# Designing a nanobody against phosphoribosyl-AMP cyclohydrolase

Target, phosphoribosyl-AMP cyclohydrolase: MGEISLAAIAEYWSSLKPNENGLVPVITTDHSTKQVLMMAWMNEESFTKTLQTKNVTYYSRSRNKLWVKGEESGNTQRLKELRIDCDADTILIAVEQKGEACHTGNKTCFDGVLVWSEK

Starting nanobody (VHH): QVQLVESGGGVVQPGRSLRLSCAASGSISSVYLMGWYRQAPGKQRELVASIFVSSGYANYADSVKGRFTISRDNSKNTMYLQMNSLKPEDTAVYYCYAKTISSDGSRYAKYYRYWGQGTQVTVSS

The site on the target includes a helix bearing Leu6, another spanning Glu44 to Gln52, and a loop around Lys17 to Glu20. The binder's framework and CDR2 meet Leu6, all three CDRs reach the Glu44 helix, and CDR3 lies along the loop. Residues are numbered sequentially along each chain, without an antibody numbering scheme.

All structures and outcomes here are computed predictions, and real binding may differ. Each design is compared with the baseline, the best sequence up to that point, and every replacement is in the binder.

## The Glu44 helix and its partners

The first design, Y32E+K99R+R107K, ranks far worse than the starting nanobody. In the baseline, binder Tyr32 in CDR1 rests against target Glu44 and hydrogen-bonds to it, while Lys99 in CDR3 forms a salt bridge with it. Binder Arg107 shares a backbone hydrogen bond with target Glu20. The variant cannot be placed reliably on the target, so its contacts are unknown. Repulsion between the new glutamate and Glu44 is a plausible cause, though it is not isolated.

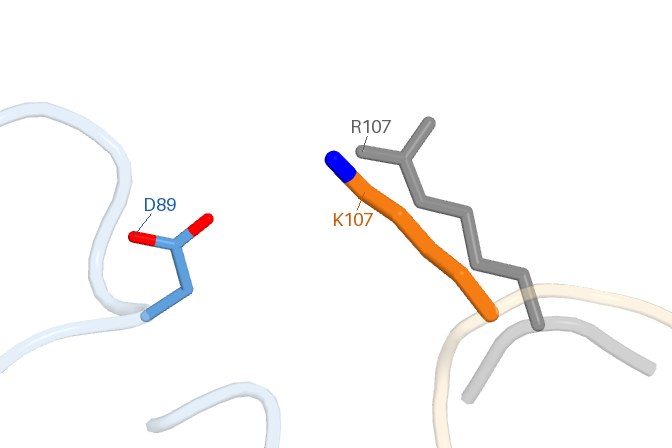
R107K near target Asp89, with the old side chain in gray, the new one in orange and the target in blue. Here and below, any dashes link polar atoms that lie close in one sampled model; only those that persist from model to model count as bonds in the text.

Y57W, in CDR2, ranks about level with the baseline and is not kept. Binder Tyr57 lies against target Glu45 and Lys49 and hydrogen-bonds to Gln52. Tryptophan gives up that bond but extends the packing to target Thr48, so the loss and gain may cancel.

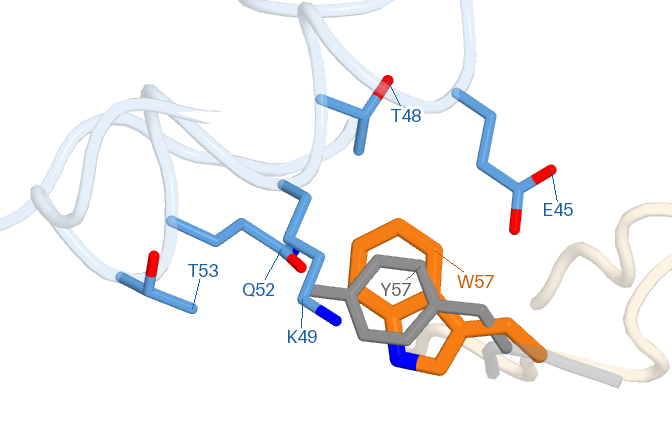
Y57W beside target Glu45, Thr48, Lys49 and Gln52.

Y32R+R107V+Y111F is computed to be unfavorable. Binder Arg32 fails to hold target Glu44 as tyrosine does, despite its complementary charge. In CDR3, Val107 keeps the backbone bond to target Glu20, and Phe111 covers target Pro18 just as Tyr111 does. The loss of Tyr32 is therefore the likeliest cause.

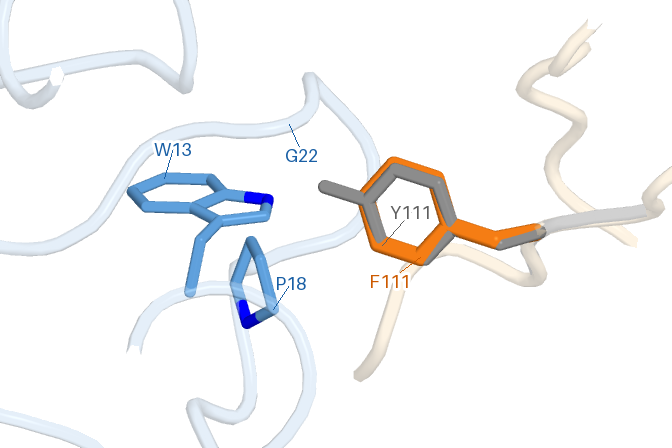
Y111F with target Trp13, Pro18 and Gly22.

## CDR3 along the target loop

K99V+R107Y ranks worse. Valine at binder position 99 is short and uncharged, and the salt bridge to target Glu44 disappears. Binder Tyr107 retains the backbone bond to target Glu20 and adds packing against Asn19, while binder Tyr108 gains a hydrogen bond to target Asp89. These additions apparently do not make up for the missing charge pair.

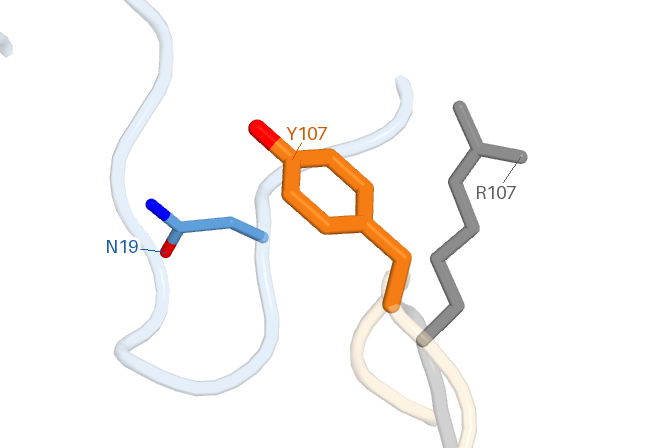
R107Y next to target Asn19.

The CDR3 combination S106A+A109I+Y111H is computed to be unfavorable. Binder Ala109 makes backbone hydrogen bonds with target Pro18 and Asn19, whereas Ile109 only leans on the loop. The bond from binder Arg107 to target Glu20 also goes. Binder His111 still meets target Pro18, and Ala106 loses only a glancing contact with target Glu20. A branched side chain at 109 may keep the two backbones from pairing.

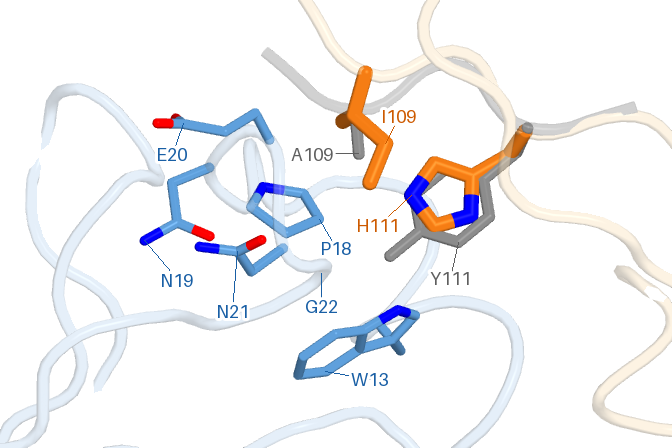
A109I+Y111H with target Trp13 and the loop from Pro18 to Gly22.

## CDR2 at Leu6, CDR3 at Asn21

S50F+Y57W+Y111D ranks better and becomes the baseline. In CDR2, Ser50 hardly reaches target Leu6, but phenylalanine packs against it, a natural pairing of hydrophobic side chains. Binder Trp57 again adds target Thr48, while Asp111 lets go of target Pro18.

Other contacts rearrange. Binder Leu47 reaches target Ala7, binder Ile101 reaches target Gly22, and binder Arg113 hydrogen-bonds to target Ser14. The backbone bonds from binder Arg107 and Ala109 to target Glu20 and Asn19, respectively, are lost. Since Y57W alone is neutral, Phe50 is an attractive explanation, but the replacements may act together.

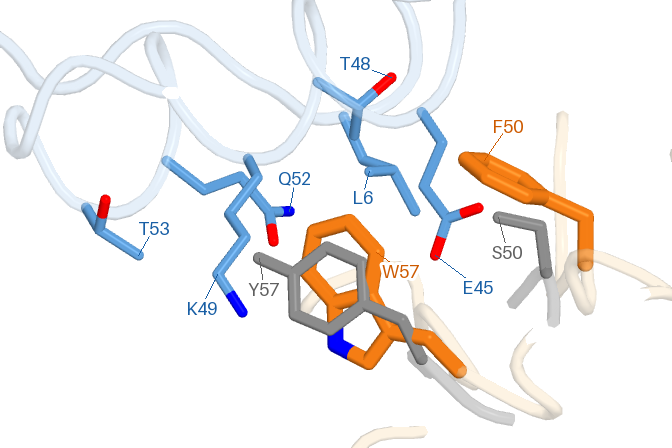
S50F+Y57W with target Leu6, Glu45, Thr48, Lys49 and Gln52.

Against this baseline, F50S+I101A+R113L ranks worse. Each replacement costs something: binder Ser50 only grazes target Leu6, Ala101 lacks isoleucine's packing against target Asn21 and Gly22, and Leu113 cannot make arginine's hydrogen bond to target Ser14. This design alone cannot tell us which loss matters.

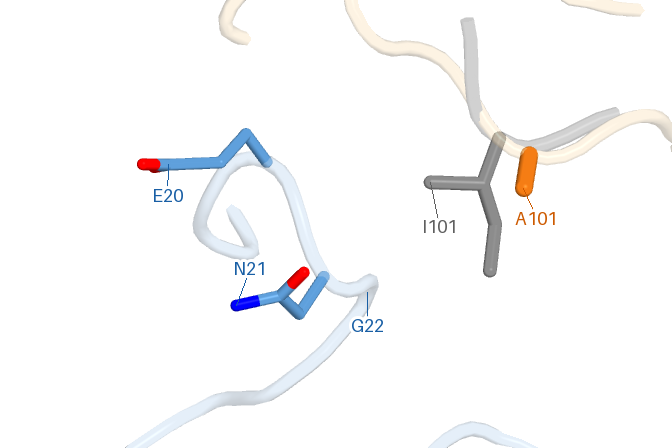
I101A opposite target Glu20, Asn21 and Gly22.

F50N+N59I+I101P is computed to be unfavorable. The smaller, polar Asn50 of the binder largely withdraws from target Leu6, although Ile59 touches that leucine as Asn59 does. Binder Pro101 loses target Asn21 and Gly22. A more hydrophobic residue at 59 does not appear to compensate for these losses.

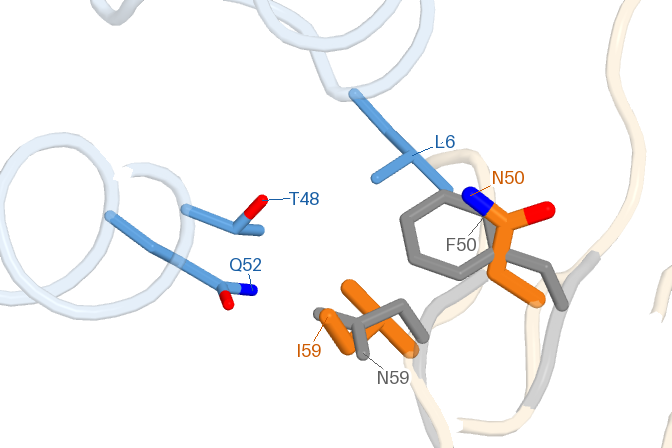
F50N+N59I with target Leu6, Thr48 and Gln52.

I101A on its own leaves the ranking essentially unchanged, and the baseline keeps isoleucine. Packing against target Asn21 and Gly22 vanishes, while binder Lys110 gains a backbone hydrogen bond to target Ser14. The isoleucine thus seems dispensable, which points to F50S or R113L as the cost in F50S+I101A+R113L.

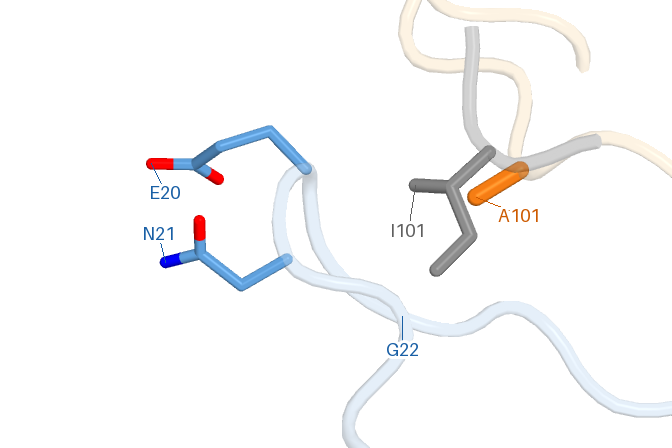
The single replacement I101A near target Glu20, Asn21 and Gly22.

## CDR1 and the aromatic contacts

Y32I+F50Y+Y108W ranks far worse. Binder Ile32 has no hydroxyl to offer target Glu44 and scarcely contacts it. Binder Tyr50 still covers target Leu6, and Trp108 keeps target Lys17 while adding Asp89, although binder Ile101 slips off target Gly22. Suspicion again falls on losing Tyr32, but a polar hydroxyl beside the leucine or extra bulk at 108 could contribute.

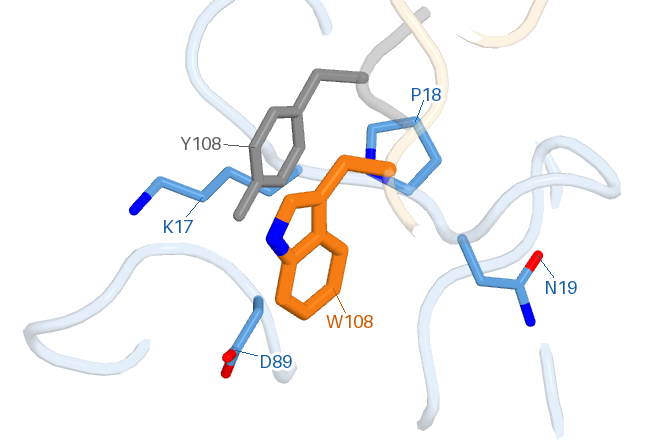
Y108W among target Lys17, Pro18, Asn19 and Asp89.

I28T, in CDR1, is computed to be favorable and is carried forward. Neither side chain makes a lasting contact with the target, so the effect is presumably indirect. New packing appears between binder Trp57 and target Gln52, binder Lys99 and target Glu44, and binder Tyr108 and target Ser15, while binder Ile101 leaves target Gly22. The smaller, more polar threonine may let the CDRs settle differently.

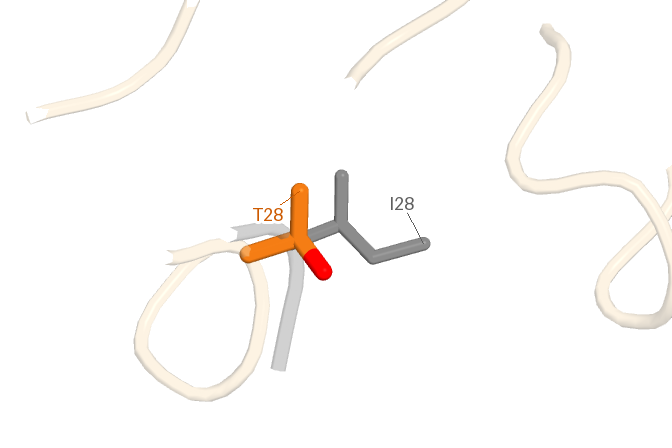
I28T, with no target residue near enough to be drawn.

## CDR2 across the helices

S55Y+S102M+S106G is computed to be strongly unfavorable. Binder Ser55 hydrogen-bonds to target Glu45; tyrosine instead lies against target Glu45 and Leu66 and bonds to the Leu66 backbone. In CDR3, Met102 and Gly106 lose the serines' faint contacts with the target loop.

The binder also changes position. Its gains include a hydrogen bond from Ser54 to target Glu45, but its Lys99, Tyr108 and Ala109 lose packing against target Glu44, Ser15 and Trp13, respectively. A large ring at 55 may displace the binder, though the CDR3 replacements could share responsibility.

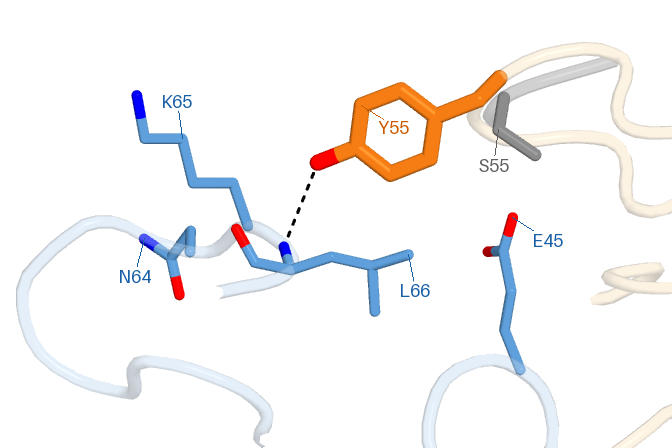
S55Y with target Glu45, Asn64, Lys65 and Leu66.

F50S+W57Y, which restores two starting residues, ranks far worse. Binder Ser50 gives up most of the contact with target Leu6. Binder Tyr57 recovers its hydrogen bond to target Gln52 but no longer packs against that residue or Thr48. The binder shifts, gaining some contacts, including a backbone bond from its Ala109 to target Pro18, while losing packing at target Ala7, Asn21 and Glu44. Phe50 and Trp57 as a pair seem to seat the binder across both helices.

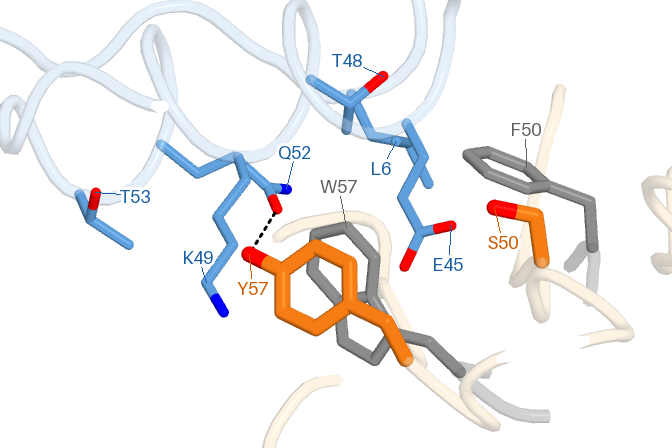
F50S+W57Y facing target Leu6, Glu45, Thr48, Lys49 and Gln52.

## CDR3 from target Trp13 to Asn21

With I101A+A109P, the design ranks far worse. In the current baseline, binder Ala109 nestles against target Trp13, Ser14 and Pro18 and shares a backbone hydrogen bond with Leu16. Proline keeps only a marginal contact with Pro18. The binder moves, and the backbone bond from its Lys110 to target Ser14 breaks too.

Binder Ala101 loses target Asn21, but I101A is neutral in an earlier baseline, so proline is the probable cause. It lacks an amide hydrogen and restricts the chain's shape, both awkward for pairing backbones.

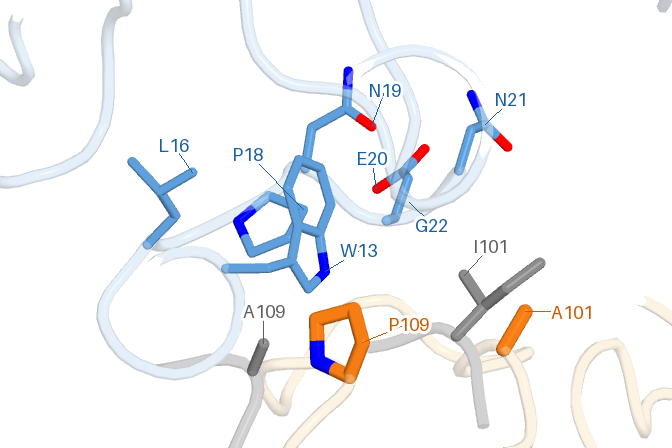
I101A+A109P with target Trp13, Leu16 and Pro18 through Gly22.

G105S+R113I ranks better and is adopted. Binder Gly105 only skims target Lys17, Pro18 and Asn19, whereas serine rests against Asn19, a suitably polar neighbor. Binder Arg113 has no persistent target contact in this baseline, and neither does Ile113. The serine contact may explain the gain, but an indirect effect at 113 cannot be excluded.

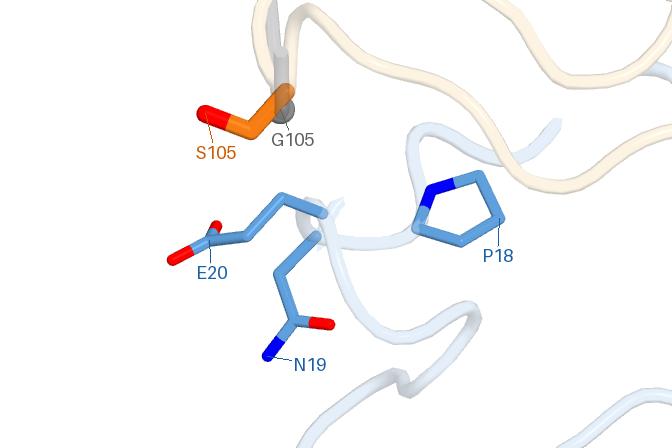
G105S beside target Pro18, Asn19 and Glu20.

## The whole interface

The best design carries I28T+S50F+Y57W+G105S+Y111D+R113I. It ranks far better than the starting nanobody, and its interface is predicted with confidence.

Final sequence: QVQLVESGGGVVQPGRSLRLSCAASGSTSSVYLMGWYRQAPGKQRELVAFIFVSSGWANYADSVKGRFTISRDNSKNTMYLQMNSLKPEDTAVYYCYAKTISSDSSRYAKDYIYWGQGTQVTVSS

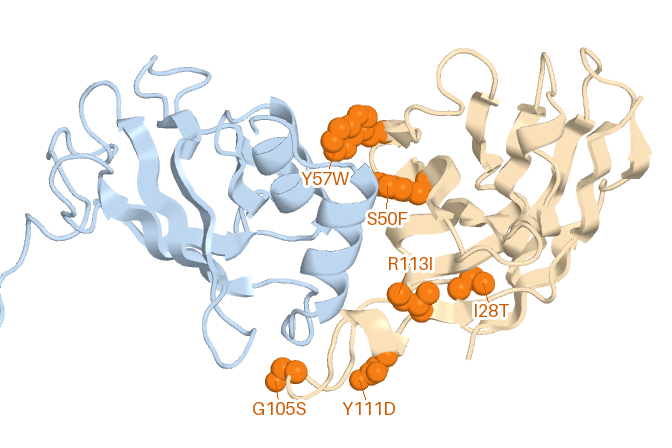
The final complex, with the target in pale blue, the binder in pale orange and the side chains that differ from the start as orange spheres.

At the target's acidic helix, the predictions favor specific polar partners: binder Tyr32 and Lys99 for Glu44, and the small Ser55 for Glu45. They also favor broad aromatic coverage from CDR2, with Phe50 on target Leu6 and Trp57 along target Glu45, Thr48, Lys49 and Gln52. In CDR3, a small Ala109 suits close backbone pairing, with Lys110 bonding alongside it to target Ser14. Binder Thr28 helps without direct contact, Ser105 may help at the loop, and position 101 tolerates alanine.

The predictions disfavor designs that remove the partners of target Glu44, put a small polar residue back at binder position 50, enlarge 55, or place isoleucine or proline at 109. These warnings are inferred from combined replacements, so they are firmer for the combinations than for any single position.